The target is a nicotinamide-nucleotide amidohydrolase family protein from Chloroflexota, or possibly one domain of it.

Target sequence: MNTTPLLEQYVGERLRVNGMTLALAESCTGGLVAKRLTDVPGSSNYLIGGMVAYDNTVKCQFLGVREETLTEHGAVSETVAQQMARGARVMFGTDLAVSITGIAGPGGGSADKPIGLTFVGLNALTGTWVRRFEFAGSRAEVRQAASDAALQIVLDYLDGNL

Starting binder sequence: MDKELKEAKEYFKEKRGINVEPKSKEDEESLKKALKEVKEAKEKGIEFVQVQILPGASVYLYPNR

Co-folded model of the target and the binder:
């Protein structure tokens, strides 16, 4: 019998084995990363909490995103992803936090920031990493791909591949 | 400020460390509803919930922790 674990199952096992806790700061994914993780029994051992923050004011108020960063770079940017991830890690007191900020569509894109543009950040005590993507497809496909990337950056951190 | 709103602000601030400052009637209703949802989840034994504390902001939490 050939059984392949879901990505969120593998992430959960790796977090558990490493004794690491995780928090989330989601925007365009709307809670999909948390949903995928909590579908795995026992996820309360490593997933501590998270926030969905669509509005820039919410990002500033709760996640420590600076107003000047939003003015200079916009919400869908490397620097905002960094700030959101750090904010979530501090808010929930975890070892790791992941952030996702992007443009899922069907609207909201521009020449400089096309639909599908997504930044996924990871913050740990030892550093902060951000990945940039331009996902194709429908709003649902972009959100799914962004949630995959959020789960993958956790694995890559734990495997020493960041 | 009505008693339900005060209770909701205190719950999120004191129990969860999240200081919510509603700025409109819609914000206030969202925050009051969020606390009602947490209490209902706790009574039903639901372990994990996502509640909307403001329009545009939701938190994930464990009602029994």
């Amino acid at each position: 019998m050939n059984t392949t674990p879901l990505l969120e199952q593998y992430v959960g096992e790796r977090l558990r084995v490493n004794g690491m806790t995780l928090a989330l700061a989601e925007s365009c994914t709307g809670g999909l990363v948390a949903k995928r993780l909590t579908d795995v029994p026992g996820s309360s051992n490593y997933l501590i909490g998270g926030m969905v923050a669509y509005d820039n004011t919410v990002k500033c108020q709760f996640l420590g995103v600076r107003e000047e960063t939003l003015t200079e770079h916009g919400a869908v940017s490397e620097t905002v992803a960094q700030q959101m991830a750090r904010g979530a890690r501090v808010m929930f007191g975890t070892d790791l936090a992941v952030s996702i900020t992007g443009i899922a569509g069907p609207g909201g894109g521009s020449a400089d920031k096309p639909i599908g543009l997504t930044f996924v950040g990871l913050n740990a005590l030892t550093g902060t990493w951000v990945r940039r993507f331009e996902f194709a497809g429908s709003r649902a496909e972009v959100r799914q791909a962004a949630s995959d990337a959020a789960l993958q950056i956790v694995l890559d951190y734990l495997d020493g591949n960041l | 400020m009505d008693k339900e709103l005060k209770e909701a602000k205190e719950y999120f601030k004191e129990k969860r460390g999240i200081n919510v400052e509603p700025k409109s009637k819609e914000d206030e209703e969202s925050l009051k509803k969020a606390l009602k949802e947490v209490k209902e989840a706790k009574e039903k034994g639901i372990e994990f919930v996502q509640v909307q504390i403001l329009p545009g902001a939701s938190v994930y939490l464990y009602p029994n922790r």

All structures and binding effects here are computational predictions, with no experimental measurements behind them.

## Loop positions 20 and 48

What does V20T/F48M do to the starting binder? It is predicted to weaken binding. Binder V20 rests against target F62, a contact the more polar threonine does not hold. M48 keeps the phenylalanine's contact with target T38 and adds L47. Losing a hydrophobic partner for F62 is a plausible cost, though the two edits can't be separated.

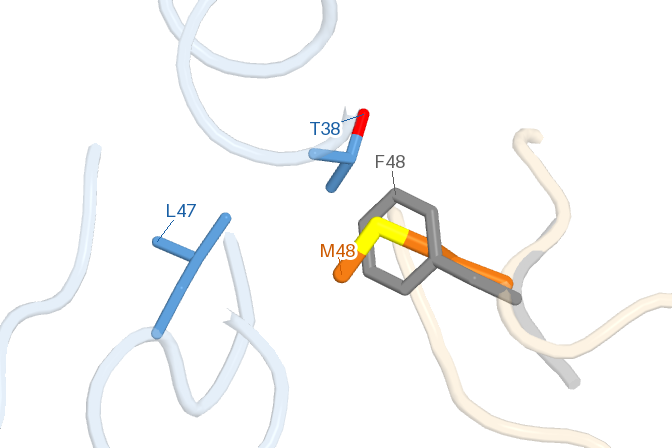
F48M beside target T38 and L47, with the old side chain in gray, the new one in orange and target residues in blue. Only one of the repeated predictions is pictured each time, with dashes for its possible hydrogen bonds; some don't hold up in repeat predictions, and the text doesn't count them.

## Serine at 19

Does N19S make a difference? It ranks level with the starting design, which remains the running best. Asparagine and serine both only graze target Q61 and F62 from this binder loop, so shortening the side chain changes little.

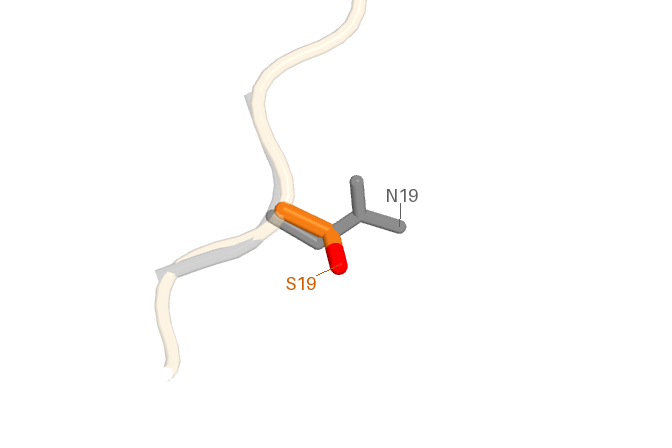
N19S, with no target residue near enough to draw.

## Tyrosine at 47, glutamate at 56

How does E47Y/G56E fare? This variant underperforms in silico. Binder E47 only skims target S44, whereas tyrosine lies against it and hydrogen bonds to its side chain and backbone. In another loop, G56 has a backbone hydrogen bond to target Y54. Glutamate loses that bond and settles against target D55 and V58, putting two negative charges close together. The lost bond and the repulsion may outweigh whatever the tyrosine adds.

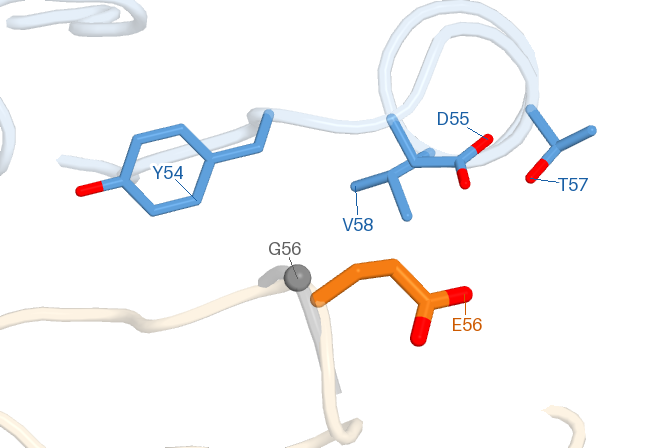
G56E with target Y54, D55, T57 and V58.

## Aspartate at 19

What about a negative charge, with N19D? Predicted binding is essentially unchanged. Aspartate brushes target Q61 and F62 as lightly as asparagine does, with no evident partner for its charge.

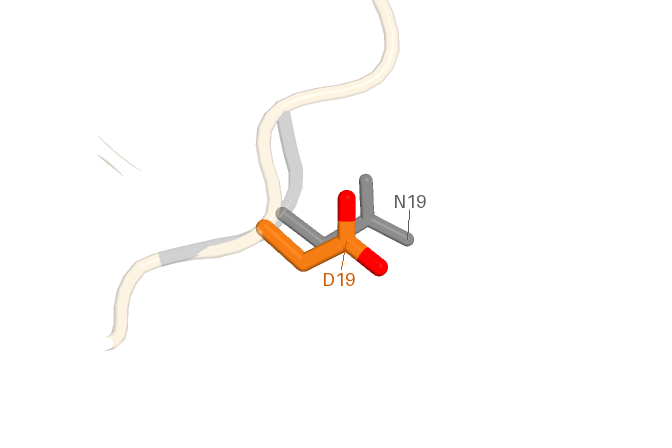
N19D, with no target residue in drawing range.

## Valine at 54

What happens with L54V, in the binder's first strand? The edit is predicted to strengthen binding, and the variant becomes the running best. Valine keeps leucine's contact with target F62, and binder A57 now reaches that ring too. The shorter side chain may let the two binder strands fit more closely around it, and valine's branching next to the backbone suits a strand.

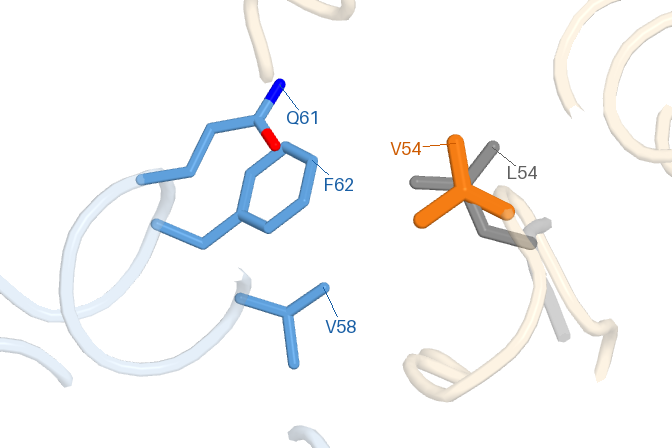
L54V with target V58, Q61 and F62.

## Alanine at 18

Can the binder take I18A? The variant scores below the running best. From its loop, binder I18 leans on target F62 and M91, while alanine loses F62 and hardly reaches M91. This hydrophobic patch seems to need a side chain long enough to cover it.

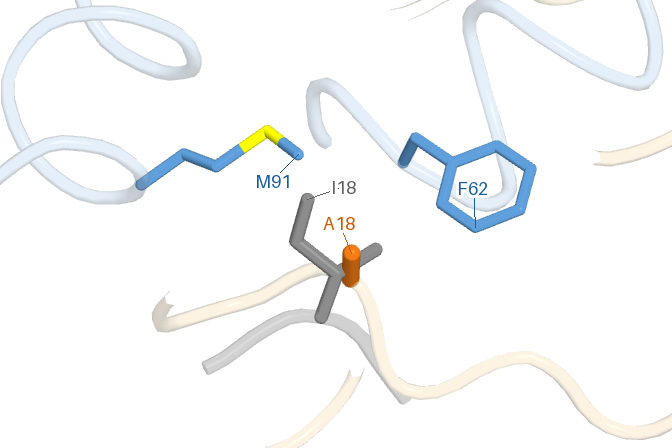
I18A with target F62 and M91.

## Asparagine at 62

What follows from Y62N in the loop after the binder's second strand? The ranking hardly moves, and the edit is not kept. Binder Y62 sits against target S44 and I48 and hydrogen bonds to the backbone of L47, while asparagine only grazes S44. Meanwhile, binder F48 trades target A34 for S44 and L47, and binder V59 meets target M51. Those shifts may compensate, or the tyrosine may contribute less than its contacts suggest.

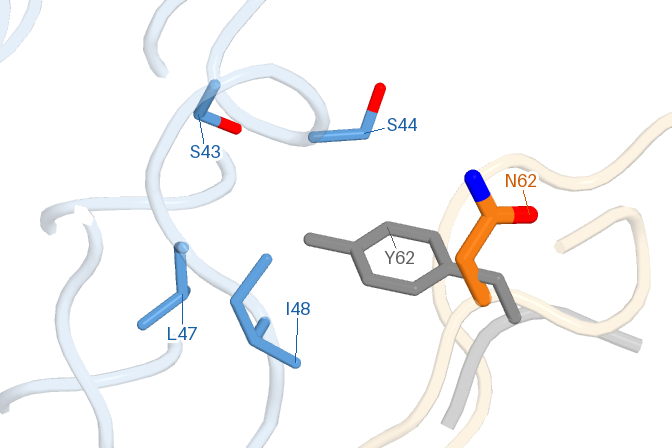
Y62N with target S43, S44, L47 and I48.

## Isoleucine at 48, tryptophan at 62

How does F48I/Y62W compare? It is predicted to destabilize the complex. Binder F48 spans target A34 and T38, but isoleucine holds only T38. Tryptophan keeps the hydrogen bond to the target L47 backbone and covers T38, S43 and S44, leaving I48. Binder V59 also gains target M51. The larger ring may be a poor substitute for the coverage lost at 48, but either edit could be responsible.

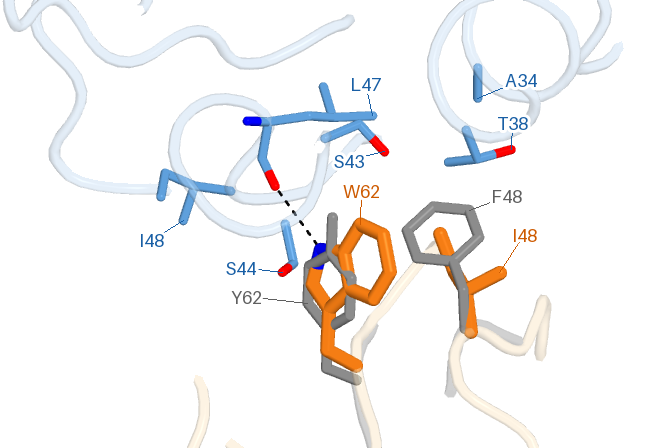
F48I/Y62W with target A34, T38, S43, S44, L47 and I48.

## Valine at 57

What does A57V do in the binder's second strand? It ranks far lower than the running best. Alanine sits against target V58 and F62, and valine keeps both while adding M51. Further along, binder V59 gains target M51, and binder Y60 exchanges target G31 for G49. These shifts suggest that the extra bulk nudges the strand out of place, even as it makes new contacts.

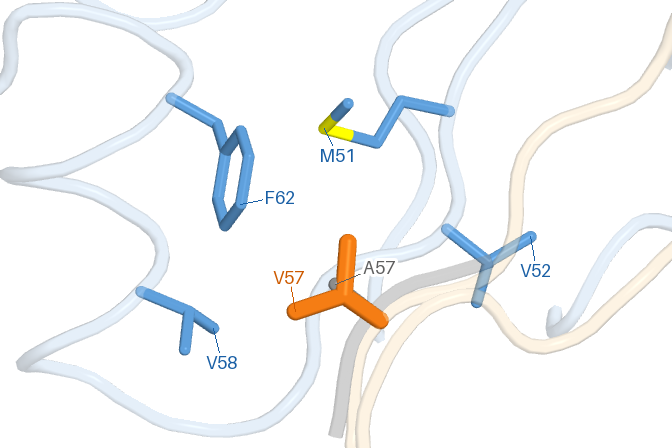
A57V with target M51, V52, V58 and F62.

## Isoleucine at 60, valine at 62

What if two binder tyrosines go at once, with Y60I/Y62V? The pair outperforms the running best in silico and takes its place, carrying L54V along. In the second strand, Y60 touches target L24, G31, A34, G50, M51 and V52 and hydrogen bonds to E26. Isoleucine keeps just the packing on A34 and G50 and the backbone hydrogen bond to G50.

V62 holds target S44 but gives up I48 and the bond to L47. Binder F48 loses target A34, while binder E47 now lies against target G42 and hydrogen bonds to the G42 and S43 backbone. Smaller side chains may let the binder seat more comfortably, though this variant alone can't divide the credit.

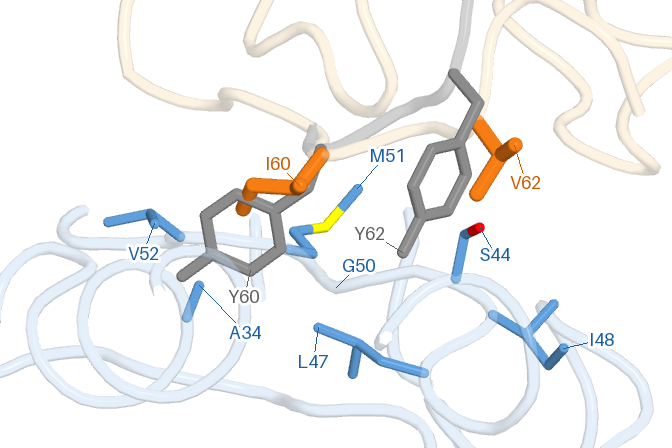
Y60I/Y62V with target A34, S44, L47, I48, G50, M51 and V52.

## Position 62 revisited

Does V62N matter in this new setting? It scores about even with the running best, so valine stays. Asparagine loosens the contact with target S44, binder E47 lets go of target G42 and S43, and binder V59 picks up target F92. Neither the valine nor those E47 contacts appear essential.

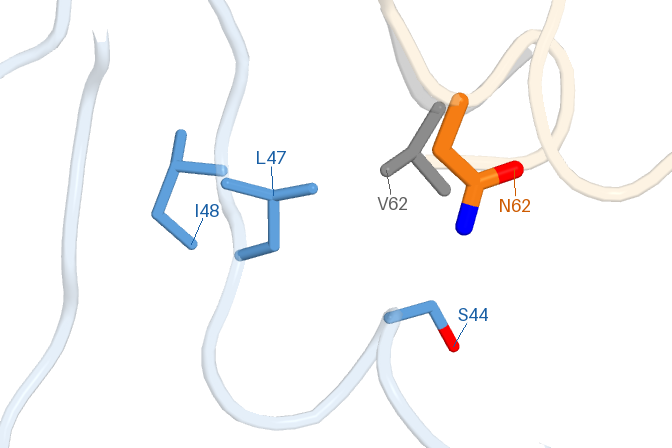
V62N with target S44, L47 and I48.

## Lysine at 19

How about a positive charge, with N19K? No real change in binding is predicted, and asparagine stays. Both side chains merely skim target F62. Together with serine and aspartate, this suggests that the target has little preference among polar residues here.

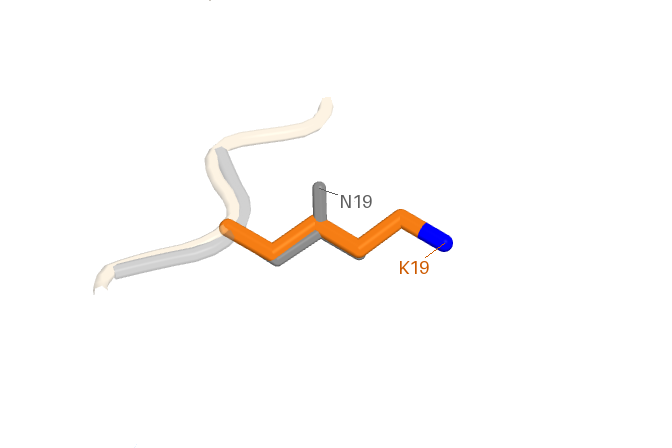
N19K, with no target residue close enough to show.

## Isoleucine at 54, tyrosine at 61

Where does V54I/L61Y land? It falls far below the running best. Isoleucine meets target F62 just as valine does. In the second strand, binder L61 grazes target F92, whereas tyrosine grazes I48 and G49. Binder E47 loses target G42 and S43, but that also happened with V62N at no clear cost. The contacts don't explain so large a drop, and neither edit is isolated.

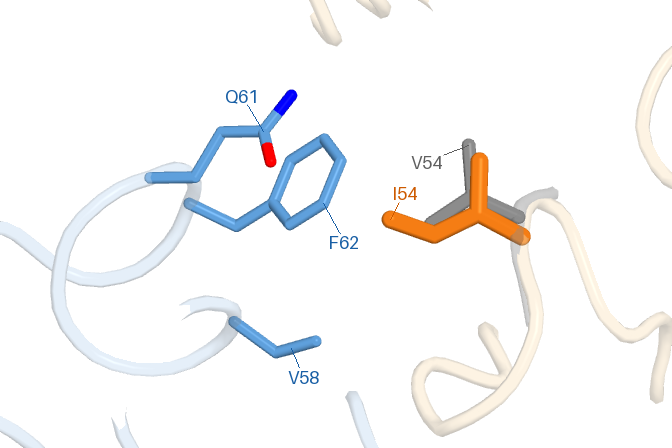
V54I with target V58, Q61 and F62.

## Isoleucine at 9

Does K9I, in the binder's first helix, have an effect? The variant ranks about the same and is not carried forward. Neither lysine nor isoleucine makes a lasting contact with the target, so the added hydrophobic surface has no partner there.

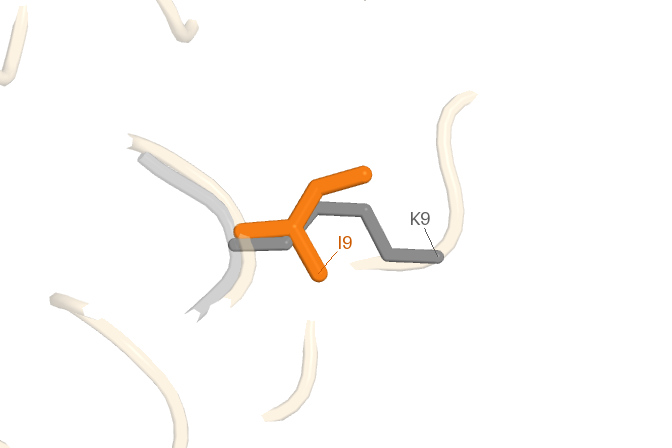
K9I, with no target residue nearby to draw.

## Arginine at 23, valine at 60

What comes of K23R/I60V? In silico it roughly ties the running best, which stands. Binder K23, in a loop, has no stable contact, and arginine only brushes target T57 and Q61. V60 keeps the backbone hydrogen bond to target G50 but loses isoleucine's packing on A34 and G50. Valine may be an adequate strand residue here, although the arginine could mask a small cost.

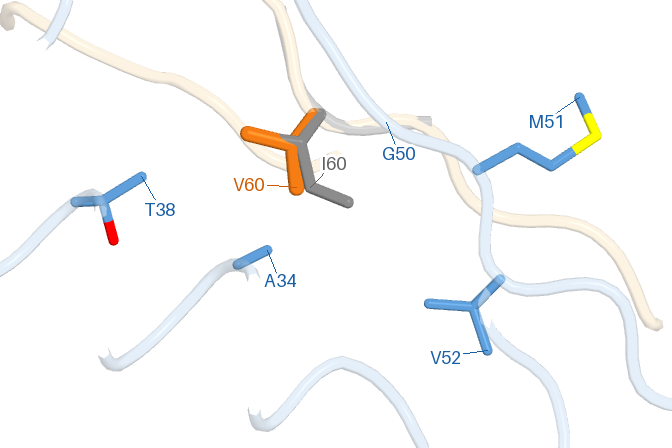
I60V with target A34, T38, G50, M51 and V52.

## Proline at 54, leucine at 57

How does the binder respond to V54P/A57L? Binding is predicted to weaken. Proline largely withdraws from target F62, which binder P55 now contacts. Leucine adds target M51 to alanine's V58 and F62. Binder V59 moves from target M51 to F92, and binder I60 loses target A34. As with A57V, bulk at 57 may displace the strand, but proline is also a poor strand former and could share the blame.

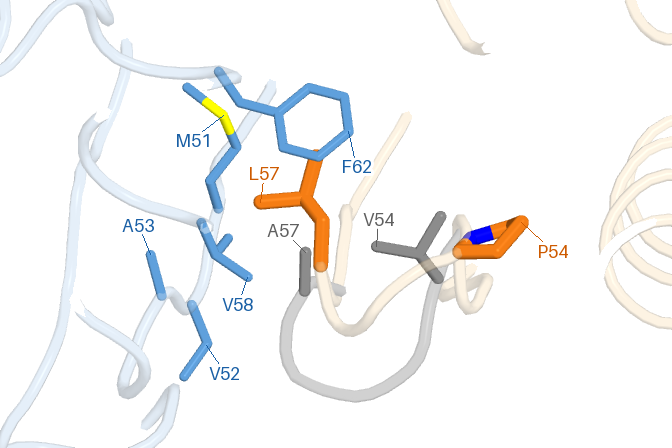
V54P/A57L with target M51, V52, A53, V58 and F62.

## Alanine at 60

What does I60A do? It scores far below the running best. The backbone hydrogen bond to target G50 survives, but the packing on A34 and G50 goes, and binder R65 loses target I48. Valine gave up the same packing at 60 without a clear penalty, so that loss is an incomplete explanation. Alanine may leave too much empty space, or support the strand less well than a branched residue.

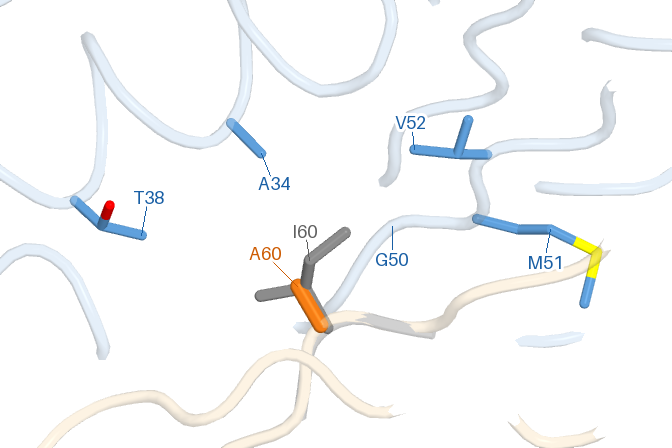
I60A with target A34, T38, G50, M51 and V52.

## Tyrosine at 60

And I60Y, which restores the starting residue while keeping V62? It ranks lower, so isoleucine stays. Tyrosine keeps the backbone bond to target G50 and the contact with A34, but packs against G31 in place of G50, and its earlier bond to E26 does not return. This single edit suggests that isoleucine contributed to the gain from Y60I/Y62V, perhaps because it fits beside the target strand better than a ring does.

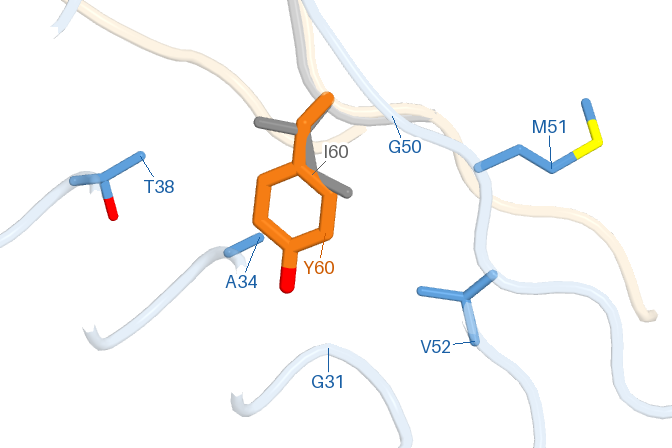
I60Y with target G31, A34, T38, G50, M51 and V52.

## What the predictions favor

The best design overall is L54V/Y60I/Y62V, which ranks far higher than the start and has a confidently predicted interface.

Final binder sequence: MDKELKEAKEYFKEKRGINVEPKSKEDEESLKKALKEVKEAKEKGIEFVQVQIVPGASVILVPNR

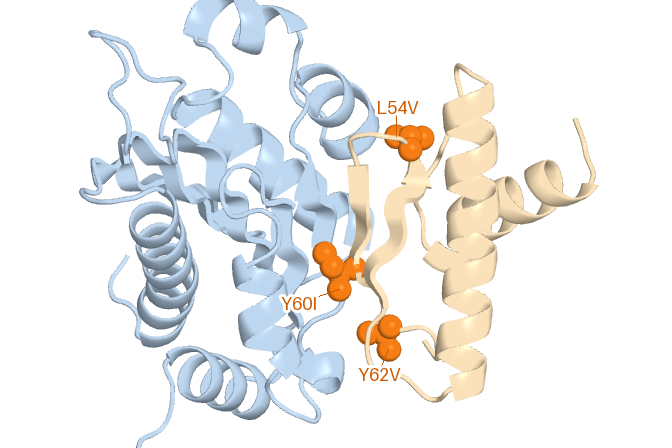
The final complex, with the target in pale blue, the binder in pale orange and the side chains that differ from the start as orange spheres.

The predictions favor a binder strand paired with the target's strand, through backbone hydrogen bonds from binder S58 to target V52 and from binder I60 to target G50. Position 60 does best with a medium, branched hydrophobic side chain: isoleucine, or possibly valine. Tyrosine there scores lower, and alanine much lower.

They also favor hydrophobic cover around target F62, supplied by binder I18, V20, I53, V54 and A57. Position 18 needs some length, valine outranks leucine at 54, and 57 is best left as alanine. On the other side of the strand, binder F48 covers target T38, S43, S44 and L47, with binder E47 and R65 hydrogen bonding to S44. Both variants that replace F48 rank lower, though each carries another edit.

Binder positions 9 and 19 tolerate the edits tried, and 62 accepts asparagine about as well as tyrosine or valine. The clearest things to avoid are bulk at 57 and alanine at 18 or 60. Paired edits also caution against a polar residue at 20, proline at 54, an acid at 56 beside target D55, and the V54I/L61Y combination. Against this target, a side chain's fit appears to count for more than how many residues it touches.